# Nanobody design against a STAS/SEC14 domain-containing protein

The target was a STAS/SEC14 domain-containing protein from Chloroflexota.

Target sequence: MTESSIKPLNWHSEPGIGYTVQRRPDGGMHYVFTEINEKTLRHWREFALQHLLDSDRLTRNLYDLRAVKSVPPEAVQVALELNTDPAARNIRVAVVVENEAVRRAIEEIEALTVPAGVELGIFTQMDEAEAWLSRPLTQLI

Starting nanobody, numbered sequentially rather than by an antibody scheme: QLQLVESGGGLVQAGGSMRLSCAASRNVDFIYTGWHRQAPGKQRELVAKILGDRISYADSVKGRFTISRDNTKNTVYLQMNSLKVEDTAVYYCAALANEDLTLYWGQGTQVTVSS

Modelled complex:
Amino acid sequence: MTESSIKPLNWHSEPGIGYTVQRRPDGGMHYVFTEINEKTLRHWREFALQHLLDSDRLTRNLYDLRAVKSVPPEAVQVALELNTDPAARNIRVAVVVENEAVRRAIEEIEALTVPAGVELGIFTQMDEAEAWLSRPLTQLI
Amino acid sequence: QLQLVESGGGLVQAGGSMRLSCAASRNVDFIYTGWHRQAPGKQRELVAKILGDRISYADSVKGRFTISRDNTKNTVYLQMNSLKVEDTAVYYCAALANEDLTLYWGQGTQVTVSS
Repeated sequence: MTESSIKPLNWHSEPGIGYTVQRRPDGGMHYVFTEINEKTLRHWREFALQHLLDSDRLTRNLYDLRAVKSVPPEAVQVALELNTDPAARNIRVAVVVENEAVRRAIEEIEALTVPAGVELGIFTQMDEAEAWLSRPLTQLI
Repeated sequence: QLQLVESGGGLVQAGGSMRLSCAASRNVDFIYTGWHRQAPGKQRELVAKILGDRISYADSVKGRFTISRDNTKNTVYLQMNSLKVEDTAVYYCAALANEDLTLYWGQGTQVTVSS
């Protein structure tokens, strides 16, 4: 019997938030955003901080932002807080975008996400994001 | 346009102190200001940042380095104490403007710590 590496998801929707989260088959997270408002950002920040993982397991995260038309500065601030947290280790993040303004905002986050514990990739096609996300870990941090 | 100008680098003995400055050419609200460094053959790494109201440091510099901001001079500082040879690197300041999410980088300044 293999030890289950997939933990139950401790995520609950609330009225007025514009994202959902599901556990991936590999134990990571699949986020779908439709709206980025203040309530969404607070909910997302709290959830994501609770789920920062230690160094013993690669965690794959997919962010589907294709329905998002803009990224407010407050969202960039939350993303930077999460991606540069010292507890962030062995985290891989693929972001799928459709809108040019959104892509540019994620590029700025990527430039500041210096590689200690978070690997960030930006894609316009879901299948490319999944292929990249599925790559094996070559070295634990 | 907006420029970040770094100063204060140079040669210092291990155990010594040095202060880096990063001055913005005009008054802009930044949601991020920070110092990154890159040693030869290594990837660039975050050293210290101010993100909104929060300050944080890489583990390797905690207790030795202090980031601060003087808004009247549009300048961010990195005070580096108890310097070690492994702190030798090119140090870059970075700032992300709130108004248009433009990311600015300084030119880089060399810090060399001799044993």

All structures and effects described here are computational predictions, untested by experiment.

## CDR3 and CDR2 against the target's helices

The first variant made the change L103G in the starting design, the initial template. This CDR3 leucine had rested against target E108 and L112. The mutation was predicted to compromise affinity severely, and no reliable binding pose emerged. Glycine offers no side chain and loosens the backbone, either of which could have unsettled the loop.

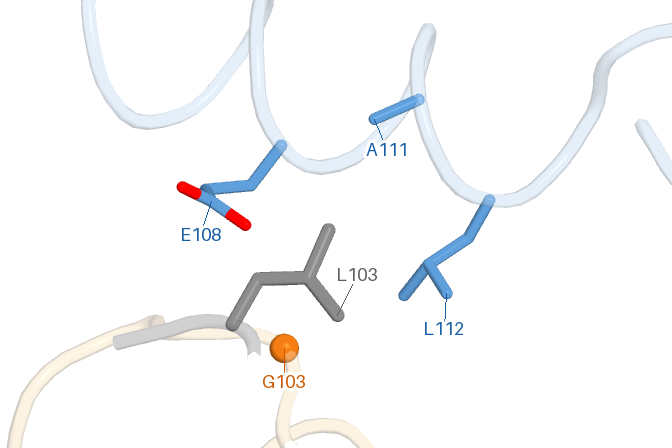
L103G beside target E108, A111 and L112, with the old side chain gray, the new residue orange and target residues blue. Throughout, dashed lines are the polar contacts of just the one model drawn; a bond that most other predictions lack is treated as absent in the text.

L51H/R54H altered CDR2, where L51 had touched target Q77, L80 and E81, and R54 had sat near the like-charged target R45. The prediction was a much worse binder, with no convincing placement on the target. Polar histidine may have been a poor substitute for leucine against the helix, although the two changes were not separated.

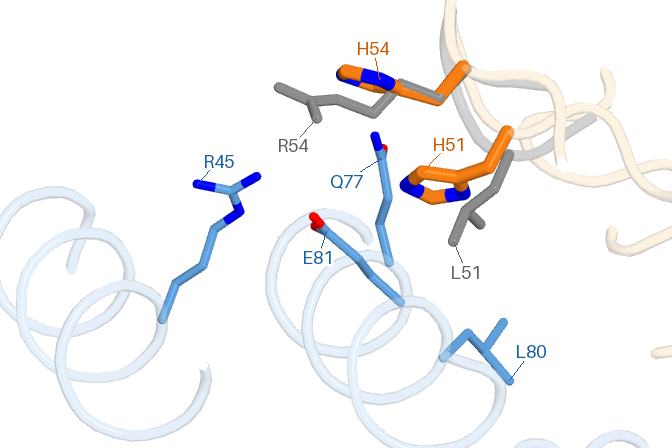
L51H/R54H overlaid on the template's pose, with target R45, Q77, L80 and E81.

L51W changed only the leucine lying against target Q77, L80 and E81. For this variant, the interface was predicted to bind far worse, and its geometry was uncertain. Tryptophan is also hydrophobic, so its bulk and flat shape were the likelier problem.

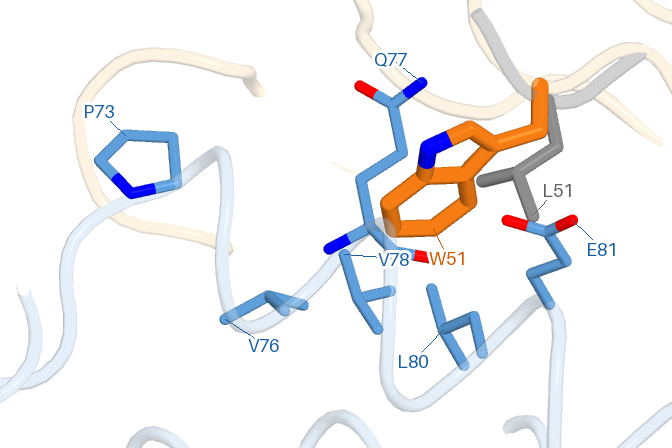
L51W overlaid on the template's pose, near target V76, Q77, L80 and E81.

L96I/L103R replaced two CDR3 leucines that both contacted target E108 and L112. The pair was expected to weaken binding greatly, and the complex could not be modelled with confidence. Arginine can pair with glutamate, but here it may have brought charge too near the nonpolar target L112. Isoleucine's branching close to the backbone could also have been responsible.

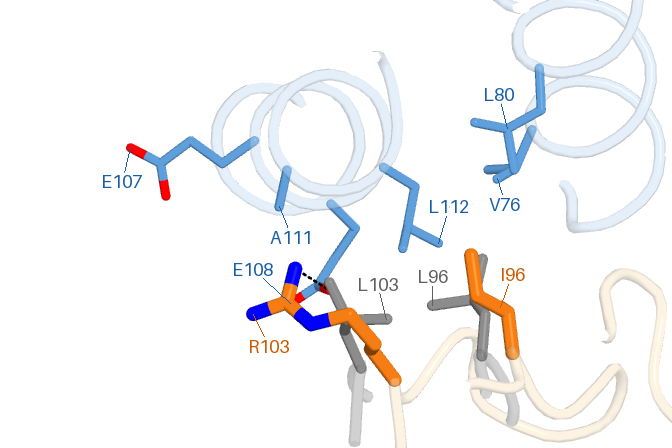
L96I/L103R with target V76, L80, E108 and L112.

## CDR1 and the neighbouring loops

In Y32F/R54K, the CDR1 tyrosine being replaced had lain against target L80 and L112, and the CDR2 arginine near target R45. This was probably a better binder, according to the prediction, and it became the template. F32 met the same two leucines, while K54 still faced a like charge. Removing a hydroxyl from a nonpolar setting plausibly helped, but the contacts were unchanged and neither change could be credited alone.

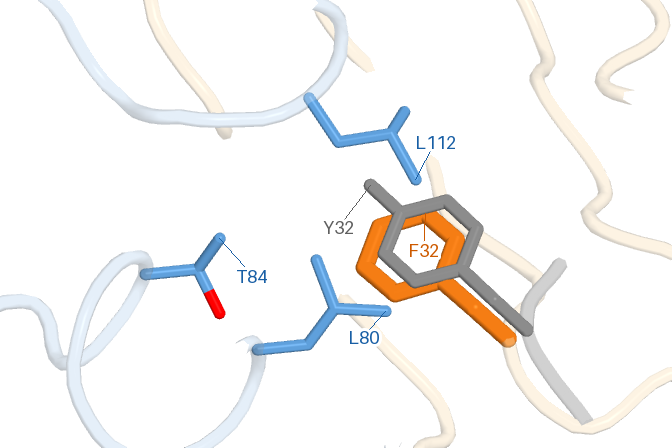
Y32F with target L80, T84 and L112.

L101I/L103Y changed two CDR3 leucines, the first touching target P73 and V76 and the second, in this template, target L112. The modelled interface bound much more poorly, with no dependable pose. A differently branched side chain at 101 or a large ring at 103 might have disturbed the loop's fit.

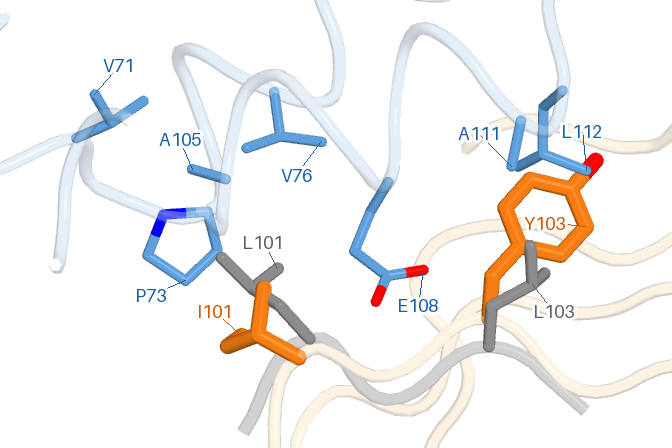
L101I/L103Y overlaid on the template's pose, with target P73, V76, E108 and L112.

T33Q/N98Y combined a CDR1 position lacking steady target contact with a CDR3 asparagine that touched target P73. These mutations boosted predicted affinity and were carried into the template. Y98 kept the P73 contact and added a hydrogen bond to target E74, while binder I31 gained contact with target Q77. Aromatic rings sit well against proline, making the tyrosine a reasonable explanation. Q33 still had no lasting contact, though it could have acted indirectly.

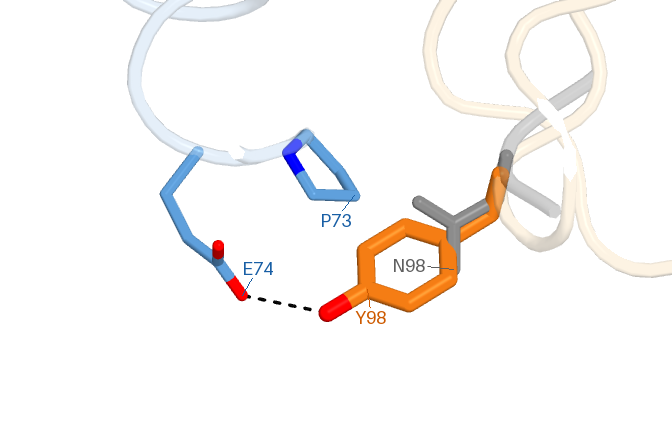
N98Y with target P73 and E74.

A94I/T102N changed two CDR3 residues that only grazed the target, A94 at L112 and T102 at E108. The calculation pointed to a worse binder. I94 still only brushed L112, N102 made no steady contact, and the binder's framework W105 lost its packing against L112. The added bulk may have disturbed that neighbouring contact without supplying a useful one.

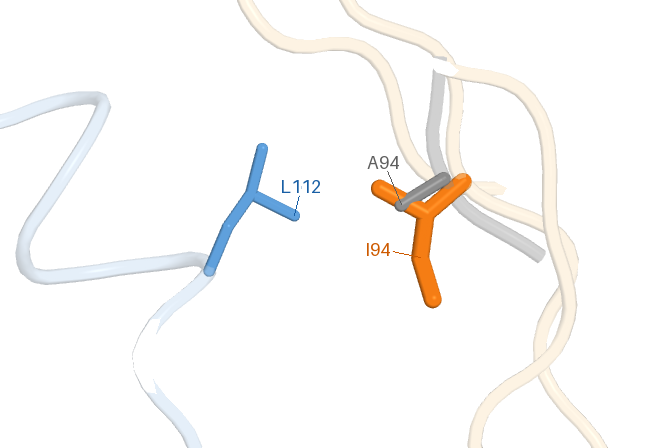
A94I beside target L112.

K54R/L101F restored arginine in CDR2 and introduced a ring in CDR3. In this template, K54 lay near target R45 and formed a salt bridge with target E81, while L101 touched target P73 and V76. The interface was predicted to bind about as well as before, so the template was kept. R54 reproduced the lysine's interactions, and F101 kept both contacts while also reaching target A105. Each change preserved its position's general chemistry, and the extra contact brought no evident net gain.

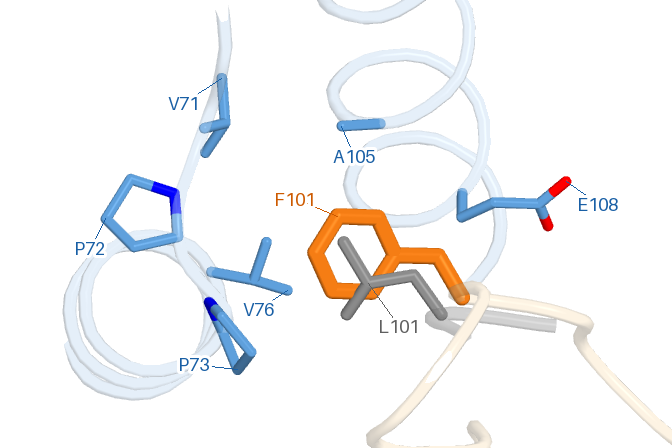
L101F with target P73, V76, A105 and E108.

## The contacts around target T84, P73 and R45

K49Q/L96H replaced a CDR2 lysine that packed against target T84 and hydrogen-bonded to its side chain and backbone, along with the CDR3 leucine on target E108 and L112. The changes sharply reduced predicted affinity and left no credible pose. Glutamine may have failed to reproduce lysine's bonds, or histidine may have been too polar for the leucine's site.

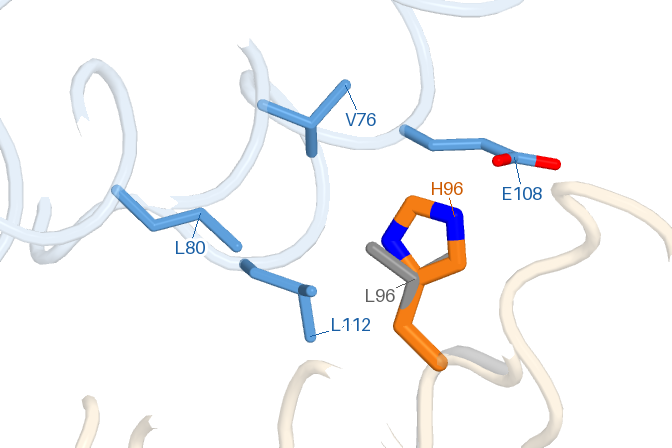
L96H overlaid on the template's pose, with target V76, L80, E108 and L112.

L101P altered just the CDR3 leucine against target P73 and V76. The result was, by prediction, a far worse binder. P101 only skimmed target P73 and E108, and the V76 contact was gone. Proline probably lacked the reach of leucine or phenylalanine, and its constrained backbone may have reshaped the loop.

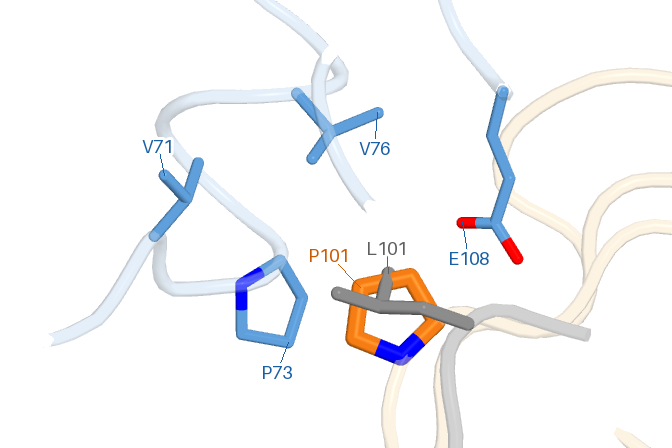
L101P with target V71, P73, V76 and E108.

K54Y/A94M replaced the lysine near target R45 and E81 and the alanine that grazed target L112. For this variant, computed binding was much weaker. The nanobody adopted a different pose, with Y54 against target L41, R42, R45 and V78, and M94 making no consistent contact. Losing the salt bridge or adding bulk at either site might have displaced it. New contacts at one residue need not mean a better interface overall.

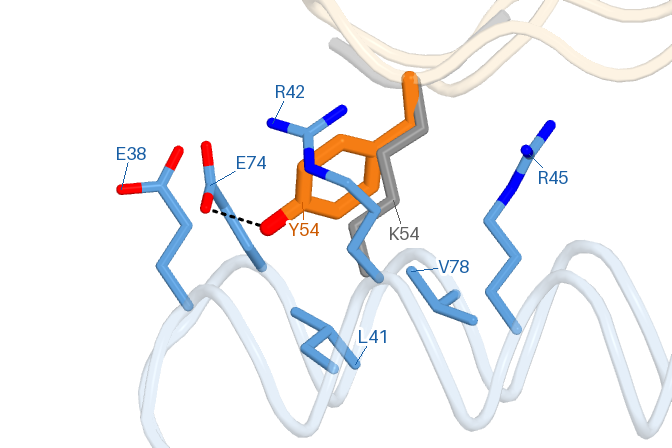
K54Y with target L41, R42, R45 and V78, the template binder overlaid on the variant's pose.

F32L/Y98I exchanged two aromatic residues for aliphatic ones. F32 had contacted target L80 and L112, while Y98 had touched target P73 and hydrogen-bonded to target E74. The mutations were predicted to compromise affinity heavily, and no trustworthy arrangement was found. Hydrophobic character alone apparently could not replace a ring at one or both sites.

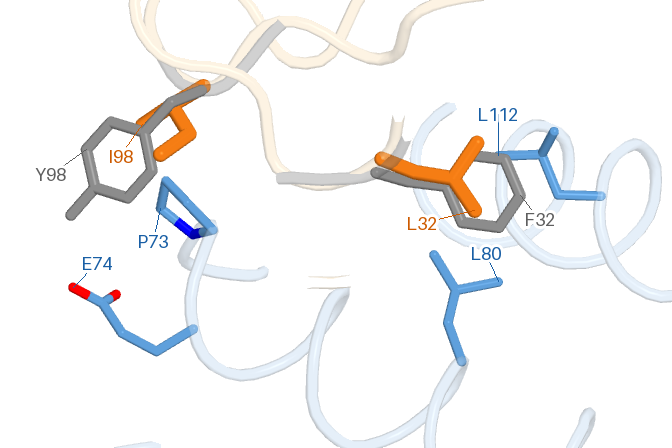
F32L/Y98I with target P73, E74, L80 and L112.

## The contacts around target E108 and L112

L103A shortened the CDR3 leucine resting on target E108 and L112. The prediction indicated a better binder, and it became the template. A103 still touched L112, and its backbone now hydrogen-bonded to E108. Binder L96 gained contact with target V76 and binder T102 with E108, although Y98 lost its hydrogen bond to target E74. A smaller side chain may have let the loop settle closer. Glycine had fared very differently, albeit in an earlier template, suggesting that alanine's methyl group or firmer backbone mattered.

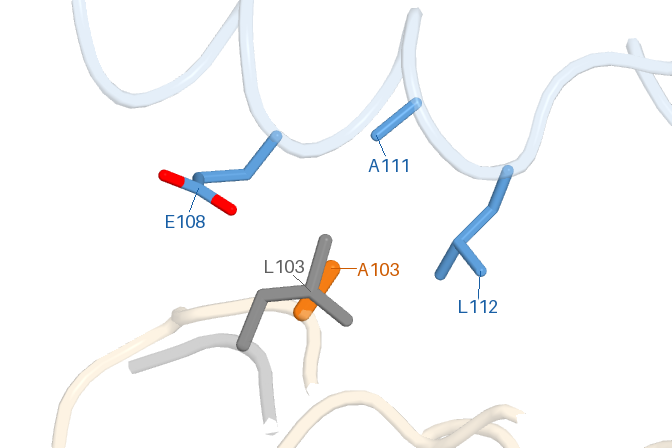
L103A with target E108, A111 and L112.

K49N/L96N put asparagine in place of both the lysine bonded to target T84 and the leucine now touching target V76, E108 and L112. The resulting interface was expected to bind far worse. Neither asparagine held a steady contact, and the pose shifted. Binder Q43, L46 and L51 also lost their contacts with target P115, T84 and Q77, respectively. Short, polar asparagine probably offered neither lysine's reach nor leucine's nonpolar surface, though the share of each change was unknown.

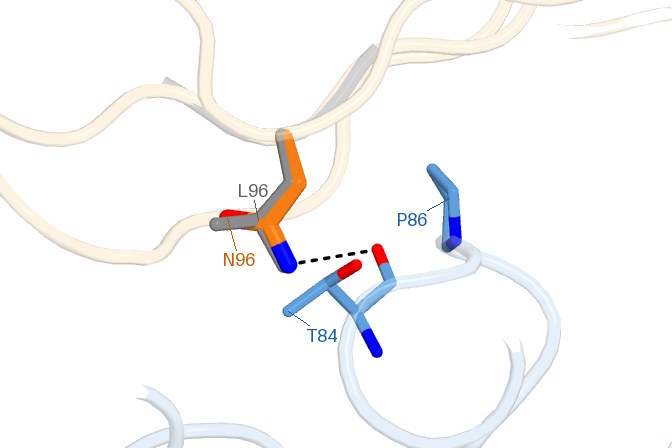
L96N with target T84 and P86, the template binder overlaid on the variant's pose.

L96R/T102K introduced two positive charges into CDR3, where L96 had contacted target V76, E108 and L112, and T102 had touched E108. Predicted affinity fell steeply, and the nanobody could not be placed reliably. Any attraction to the glutamate was perhaps outweighed by the cost of putting charge against valine and leucine.

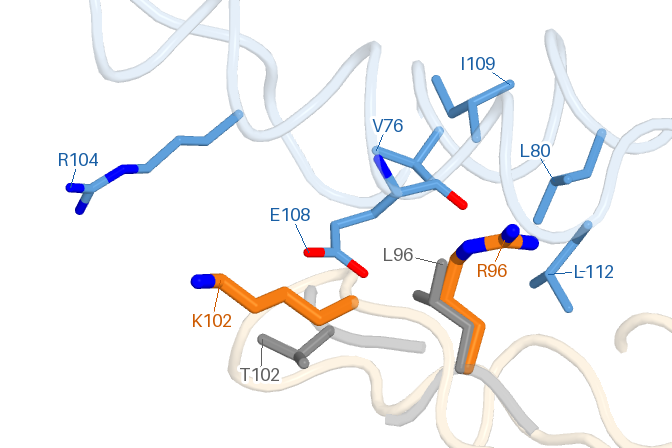
L96R/T102K overlaid on the template's pose, with target V76, R104, E108 and L112.

## The interface as a whole

The best design carried Y32F/T33Q/R54K/N98Y/L103A. It was predicted to bind far better than the starting nanobody, with a confidently modelled interface.

Final sequence: QLQLVESGGGLVQAGGSMRLSCAASRNVDFIFQGWHRQAPGKQRELVAKILGDKISYADSVKGRFTISRDNTKNTVYLQMNSLKVEDTAVYYCAALAYEDLTAYWGQGTQVTVSS

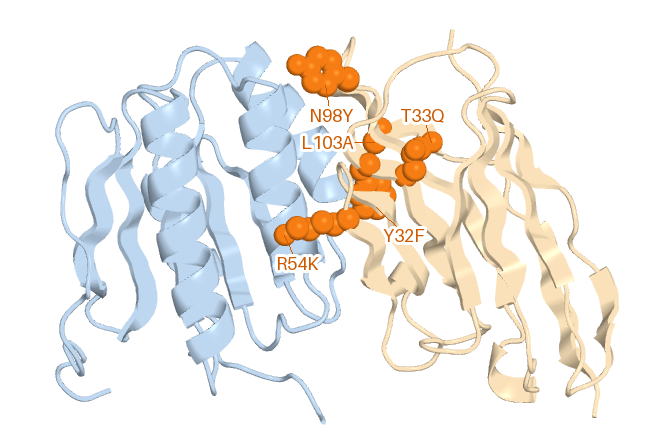
The final complex, with the target pale blue, the binder pale orange and side chains that differ from the start as orange spheres.

The predictions favored closely fitted nonpolar side chains over target P73, V76, L80 and L112. On the binder, that meant leucine at 51 and 96, phenylalanine at 32, tyrosine at 98, and leucine at 101, where phenylalanine also appeared acceptable. I31 and framework Q43, L46 and W105 added packing but were never varied. Position 103 did best with alanine, which kept contact with target L112 while its backbone bonded to target E108.

Among polar residues, the favored designs kept binder K49 for its hydrogen bonds to target T84, and a positive residue at 54 despite the nearby target R45.

The clearest things to avoid, each shown by a single change, were tryptophan at binder position 51, proline at 101 and glycine at 103. Paired changes also argued, less decisively, against polar or charged residues at 96, larger ones at 94 or 103, shorter ones at 49, and removing the rings at 32 and 98 together.